The target was the bacterial UPF0145 protein EUBHAL_00542.

Target sequence: MLLVTTERIAGREIEPLGIVEGSSVQTVHAGKDIMNSLKTLVGGELTSYTEMMEKARTLAIDKMVRNAEQMGADAVVCVRYSSSEVMQGAAEVLVYGTAVRLI

Starting nanobody, numbered sequentially: QVQLVESGGGLVQAGGSLRLSCAASGFTSGYYQDYWYRQAPGKEREWVAAIRSSSGYTRYADSVKGRFTISRDNAKNTVYLQMNSLKPEDTAVYYCNVLTQSKYLLIEEYWGQGTQVTVSA

Modelled complex:
Amino acid sequence: MLLVTTERIAGREIEPLGIVEGSSVQTVHAGKDIMNSLKTLVGGELTSYTEMMEKARTLAIDKMVRNAEQMGADAVVCVRYSSSEVMQGAAEVLVYGTAVRLI
Amino acid sequence: QVQLVESGGGLVQAGGSLRLSCAASGFTSGYYQDYWYRQAPGKEREWVAAIRSSSGYTRYADSVKGRFTISRDNAKNTVYLQMNSLKPEDTAVYYCNVLTQSKYLLIEEYWGQGTQVTVSA
């Protein structure tokens, strides 16, 4: 599945198929919250949160790609990410775009 | 360096069959999609068929549905176009085309040199 944030792919005509999306909700364990708080005190990167959000983005993309494949798409254009806190200690990553066929 | 080499073109009588091959080399990794295009004299290049490397999903232009079959041998890194029930209208240069993308990088495009298919009445 080709993924781009642009509306077009150079040198190709596109046939729009529709909106596709994928989401992932990830939680942070209490032990990891304590360790990240300690890292904040010493001025370091919150690597456990970074890894969680990277996983959430990867899972969201994988779900969107599977949905686009079921539509018969070649690519997803206008790819956008959105993230939000669903509740304390849980975040959602949403990814969406337009599934297209290239001709 | 990526290279695409088409073969299998030639002269055939109407109603006959040909199998085109596109051998690919120099791909290191990533996602890719394989296409066949054709261009008849004095006409614009047109899409014929597509196959996705990840799922094997196939698509065909309406003019060739039911007559042409695209396939891929992943072990040989080769794409095929089986052309059955050929018509004079299928006469064209057939081009192998690949789109590829490595994780969030730009889309890269590769074309073969083309192979001539001539269908006589």

All structures and effects on binding described here came from a prediction model, not from laboratory tests.

In design 1, the complex with the binder bearing Tyr57Ser + Gln101Phe was likely far looser than with the parent sequence, here the starting nanobody. Tyr57 in CDR2 had rested against target Gly72, and Gln101 in CDR3 had hydrogen-bonded to the backbone of target Leu3. Serine offers less packing surface and a phenylalanine side chain cannot make that bond, but no reliable pose emerged to show which mattered.

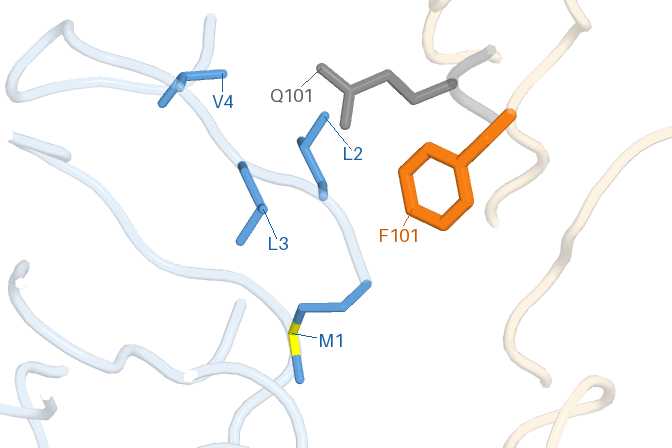
Gln101Phe beside target Met1 to Val4, with the old side chain gray, the new one orange and the target blue. In every panel, a dashed line is a polar contact in that particular model; only those that persist from model to model count as bonds in the text.

With Tyr31Phe + Leu99Gly, design 2 was expected to bind far less tightly, and its placement was uncertain. Tyr31 in CDR1 had lain against target Met1 and Leu2, hydrogen-bonding to the Met1 backbone. Leu99 in CDR3 had packed against target Leu2 and Arg12. Phenylalanine lacks the hydroxyl, while glycine removes a whole side chain, possibly leaving a cavity.

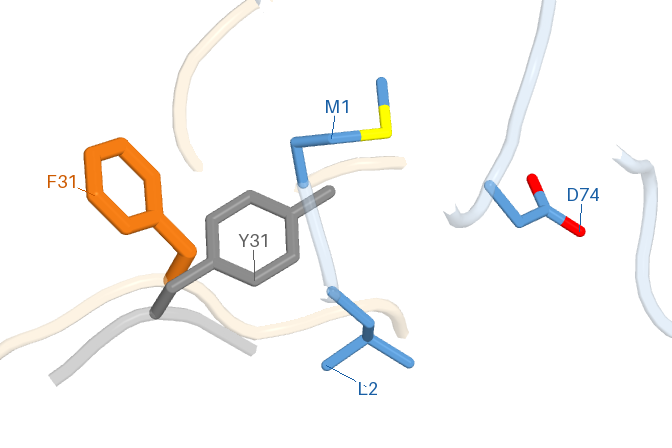
Tyr31Phe, overlaid on the parent pose, near target Met1, Leu2 and Asp74.

Design 3 put Gln33Arg + Leu99Gly + Ile107Leu on the binder: predicted binding fell steeply, without a credible complex. Gln33 in CDR1 had touched target Leu2 and Asp74 and bonded to the Asp74 backbone. Ile107 in CDR3 had nestled against target Leu2, Val4 and Ile9. Reshaping it while removing the Leu99 side chain may have disrupted this hydrophobic patch.

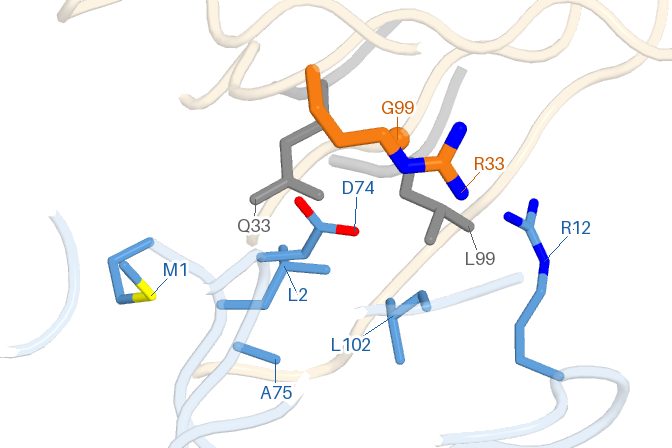
Gln33Arg and Leu99Gly, overlaid on the parent pose, near target Leu2, Arg12 and Asp74.

Design 4, Gln33Arg + Gly56Ser, came out as likely far looser than the parent sequence, with no dependable pose. Gly56 in CDR2 had made no lasting target contact. Arginine might have been too long for the space Gln33 occupied, despite the nearby negative charge of target Asp74, or serine might have restricted the loop.

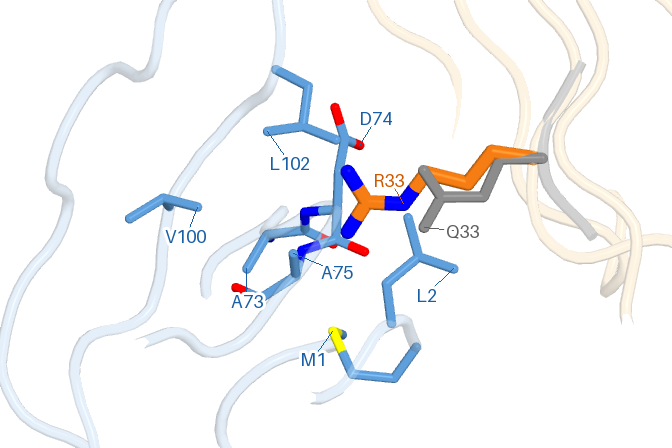
Gln33Arg, overlaid on the parent pose, near target Leu2 and Asp74.

In design 5, the complex with Gln33Ile + Arg52Thr was likely about as tight as with the parent sequence. Ile33 kept the packing against target Leu2 and Asp74 without the hydrogen bond. In CDR2, Arg52 had bonded to the backbone of target Ala73, whereas Thr52 only grazed Ala73 and Asp74. Two new contacts may have compensated: binder Tyr57 hydrogen-bonded to target Arg101, and binder Gln101 packed against target Leu2. Neither change was kept.

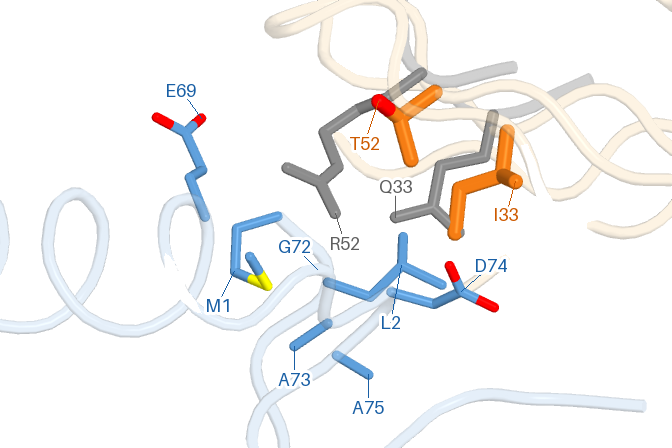
Gln33Ile and Arg52Thr near target Leu2, Ala73 and Asp74.

With Thr100Ser + Glu109Asp, both in CDR3, design 6 was expected to bind more tightly and became the parent sequence. Ser100, like threonine, only brushed target Leu2, and Asp109 retained the salt bridge to target Arg12. The shorter acid may have held that bridge with less flexibility, but the unchanged contacts did not explain the gain.

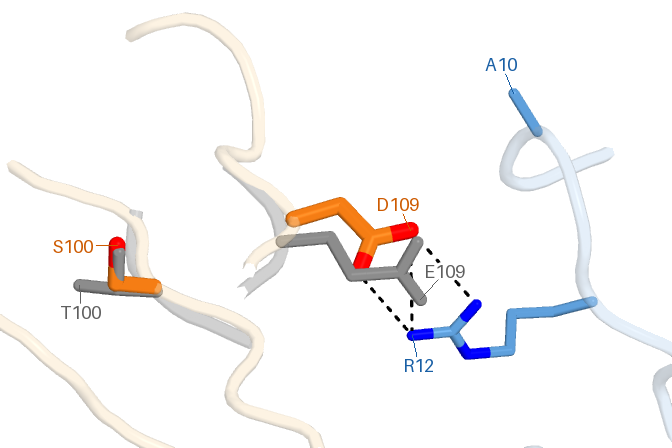
Glu109Asp and Thr100Ser, with target Ala10 and Arg12.

Design 7 introduced Tyr35Gly + Leu99Phe: predicted binding was sharply down, and the binder found no convincing position. Tyr35 in CDR1 had hydrogen-bonded to target Asp74 and packed against target Leu102, neither of which a glycine could reproduce. Phenylalanine kept position 99 hydrophobic but may have been too bulky between target Leu2 and Arg12.

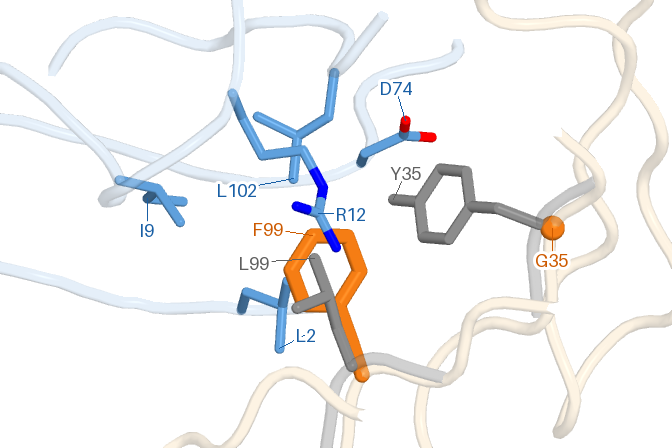
Leu99Phe and Tyr35Gly, overlaid on the parent pose, near target Leu2, Arg12, Asp74 and Leu102.

Design 8, Arg52Leu + Arg59Val + Leu99Ser, was likely much looser than the parent sequence and could not be placed reliably. Both CDR2 arginines had formed salt bridges with target Asp74. Arg59 had also bonded to the backbone of target Leu102 and lain against target Arg101, despite their like charges. The replacements removed two partners for Asp74 and put a small polar group into the hydrophobic site of Leu99.

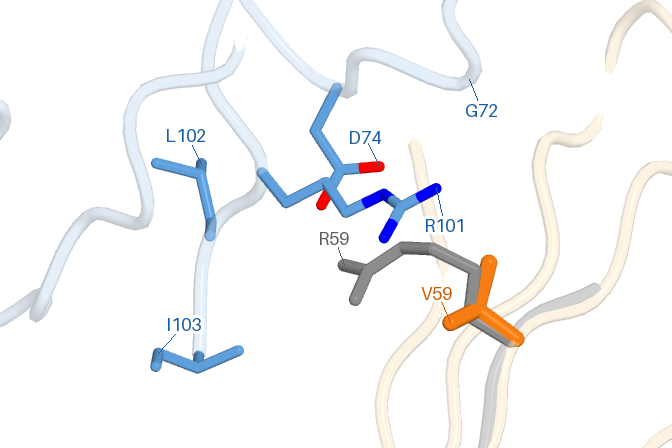
Arg59Val, overlaid on the parent pose, near target Asp74, Arg101 and Leu102.

In design 9, the complex with Tyr35Asp + Arg59Glu was likely far looser, and its geometry was unresolved. Glutamate might have been expected to suit target Arg101. However, both changes replaced partners of target Asp74 with acids, which probably repelled it, and gave up contacts with target Leu102.

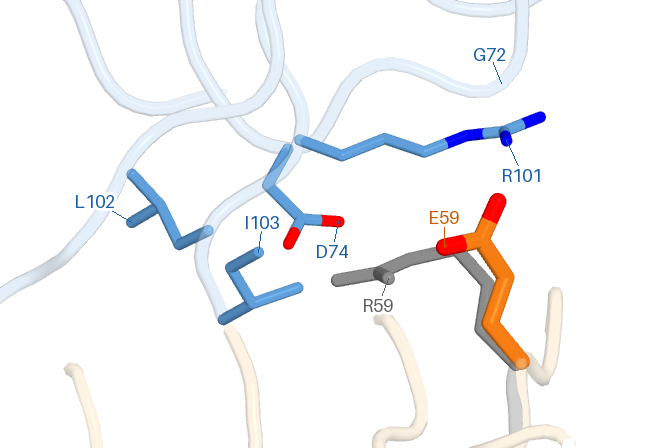
Arg59Glu, overlaid on the parent pose, near target Asp74, Arg101 and Leu102.

With Tyr32Val + Ser55Gly, design 10 was expected to bind more tightly and became the parent sequence. Neither position, in CDR1 and CDR2 respectively, had a steady target contact before or after. Binder Arg52 gained packing and a backbone hydrogen bond at Glu69 in a target helix, while binder Gln33 lost its bond to the target Asp74 backbone. The benefit was probably indirect, through loop shape.

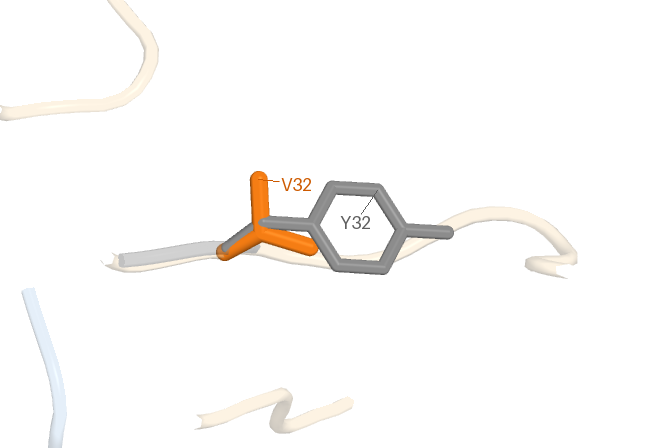
Tyr32Val, with no target residue close enough to draw.

Design 11 added Tyr31Arg + Gln33Ile + Tyr57Arg: predicted binding was up, and all three were carried into the parent sequence. Arg31 gave up the tyrosine's packing against target Met1 and Leu2, which binder Val32 took over. Ile33 packed against target Asp74 as glutamine had. Arg57 kept the tyrosine's contacts with target Gly72, dropped its hydrogen bond to target Arg101, and gained an Ala73 backbone bond and an Asp74 salt bridge. Binder Tyr35 moved its hydrogen bond from Asp74 to the target Leu102 backbone. The extra positive charge at Asp74 plausibly helped, although no change was tested alone.

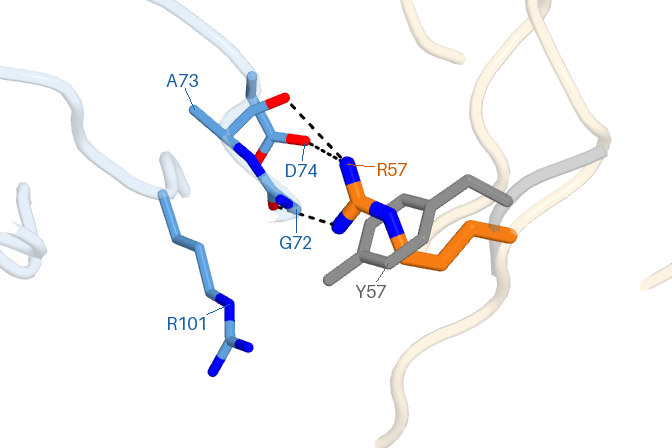
Tyr57Arg beside target Gly72, Ala73, Asp74 and Arg101.

Design 12, Asn97Met + Tyr104Lys, was likely far looser than the parent sequence, with no trustworthy pose. In CDR3, Asn97 had hydrogen-bonded to target Arg12, and Tyr104 had covered target Leu3 and Ile61. Methionine is a poor hydrogen-bond partner, and lysine replaces a broad ring with a flexible charged chain, so either could have been costly.

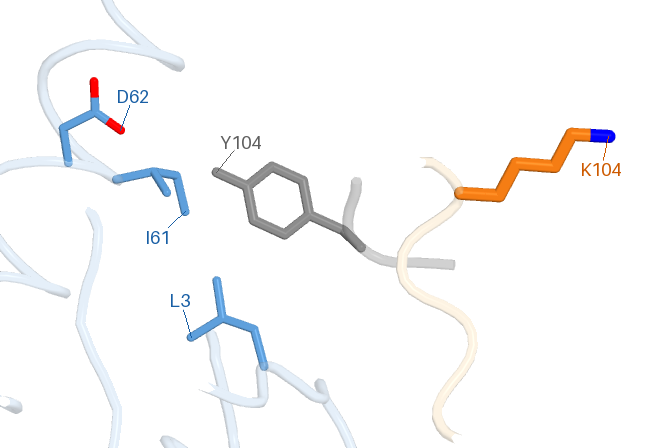
Tyr104Lys, overlaid on the parent pose, near target Leu3, Ile61 and Asp62.

In design 13, the complex with Arg59Asn + Leu99Ile was likely much looser and was not modelled with confidence. Asparagine lacks the charge and reach with which Arg59 had linked target Asp74 and Leu102. Isoleucine matches leucine in size but branches earlier, so it may have fitted differently against target Leu2 and Arg12.

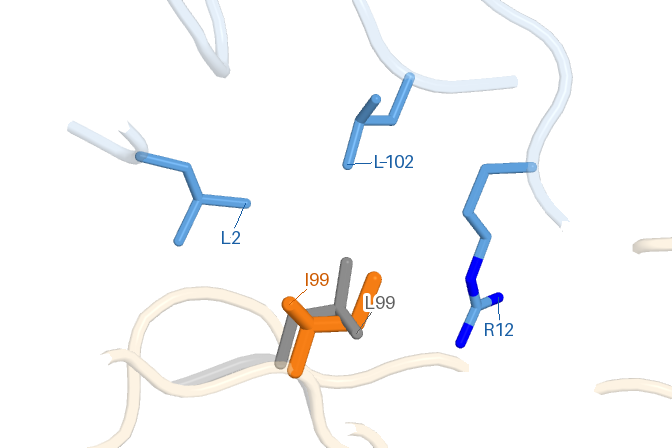
Leu99Ile near target Leu2, Arg12 and Leu102.

With Arg52Ser + Arg57Tyr, design 14 was expected to bind far less tightly. Arg52 had formed salt bridges with target Glu69 and Asp74, whereas Ser52 held no steady contact. Tyr57 kept the contacts with target Gly72 but lost those with Ala73 and Asp74. Packing on target Met1 also shifted from binder Val32 to Arg31. Since design 5 had tolerated Thr52 alongside Tyr57, the drop may have reflected how much the newer parent sequence relied on these arginines.

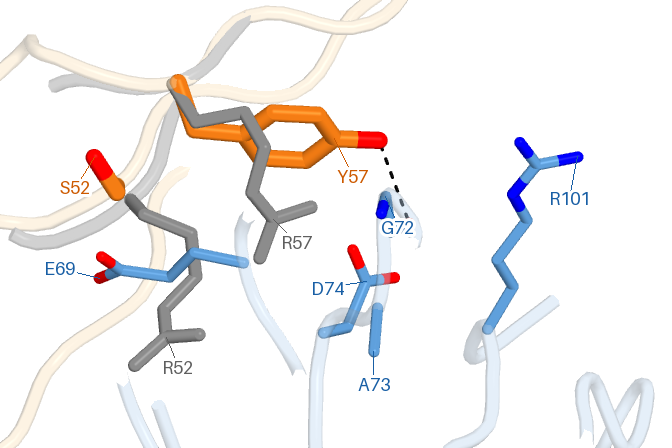
Arg57Tyr and Arg52Ser near target Glu69, Gly72, Ala73 and Asp74, with the old binder overlaid on the new pose.

Design 15 carried Arg52His + Ile107Val + Asp109Asn: predicted binding was down. His52 touched and hydrogen-bonded to target Asp74 but lacked the arginine's salt bridges. The smaller Val107 kept target Leu2 and Ile9 but lost Val4, and neutral Asn109 only skimmed target Ala10 to Arg12. Binder Tyr35 also left target Leu102 and Ile103 for Arg12 and Asp74. These conservative changes probably weakened several sites at once.

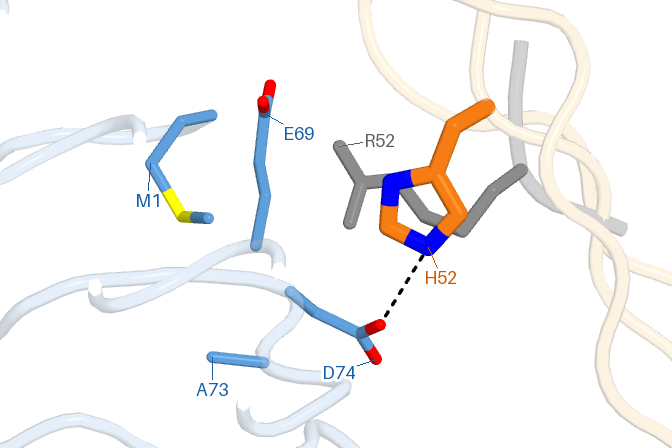
Arg52His near target Glu69, Ala73 and Asp74.

Design 16, Arg52Gln + Arg59Asn, was likely far looser than the parent sequence and yielded no reliable complex. Amides can donate hydrogen bonds, but they apparently could not replace the salt bridges these arginines had made to target Asp74 and, for Arg52, Glu69.

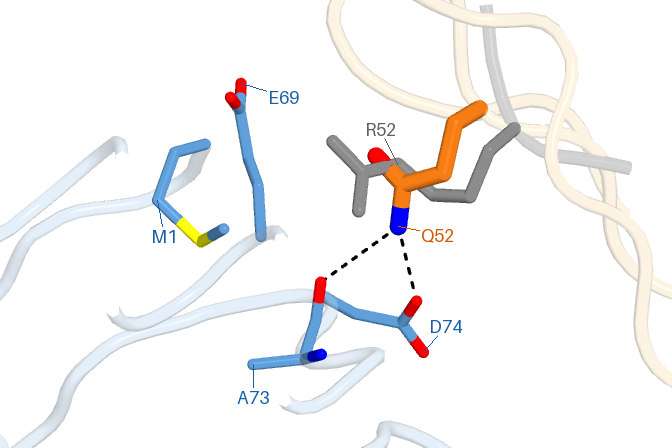
Arg52Gln near target Glu69, Ala73 and Asp74.

The best overall was design 11, predicted to bind far more tightly than the starting nanobody, with a confidently modelled interface. It carried Tyr31Arg + Tyr32Val + Gln33Ile + Ser55Gly + Tyr57Arg + Thr100Ser + Glu109Asp.

Final sequence: QVQLVESGGGLVQAGGSLRLSCAASGFTSGRVIDYWYRQAPGKEREWVAAIRSSGGRTRYADSVKGRFTISRDNAKNTVYLQMNSLKPEDTAVYYCNVLSQSKYLLIEDYWGQGTQVTVSA

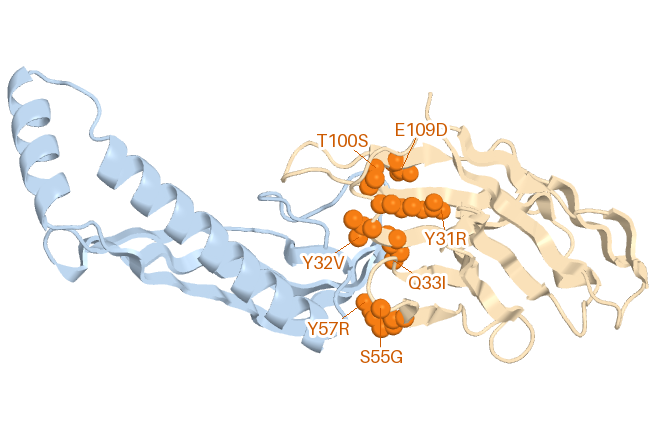
The final complex, with the target pale blue, the binder pale orange and the side chains that differ from the start as orange spheres.

The predictions favored long, positive side chains around target Asp74, supplied by binder Arg52, Arg57 and Arg59, which also reached the target backbone at Gly72, Ala73 and Leu102. At target Arg12 they favored an acid at binder position 109, supported by hydrogen bonds from Asn97 and framework Tyr37. The target's hydrophobic N-terminal region suited binder Val32, Leu99, Tyr104 and Ile107, with Gln101 bonding to its backbone. Its C-terminal Leu102 and Ile103 suited aromatic partners, binder Tyr35 and framework Trp47.

Every design that replaced binder Tyr35, Arg59 or Leu99 was predicted to bind far less tightly, as were both with Arg33, though each also carried other changes. The predictions thus favored keeping those three residues and avoiding acids facing target Asp74, a neutral residue at binder position 109, and smaller or polar side chains against the hydrophobic patch.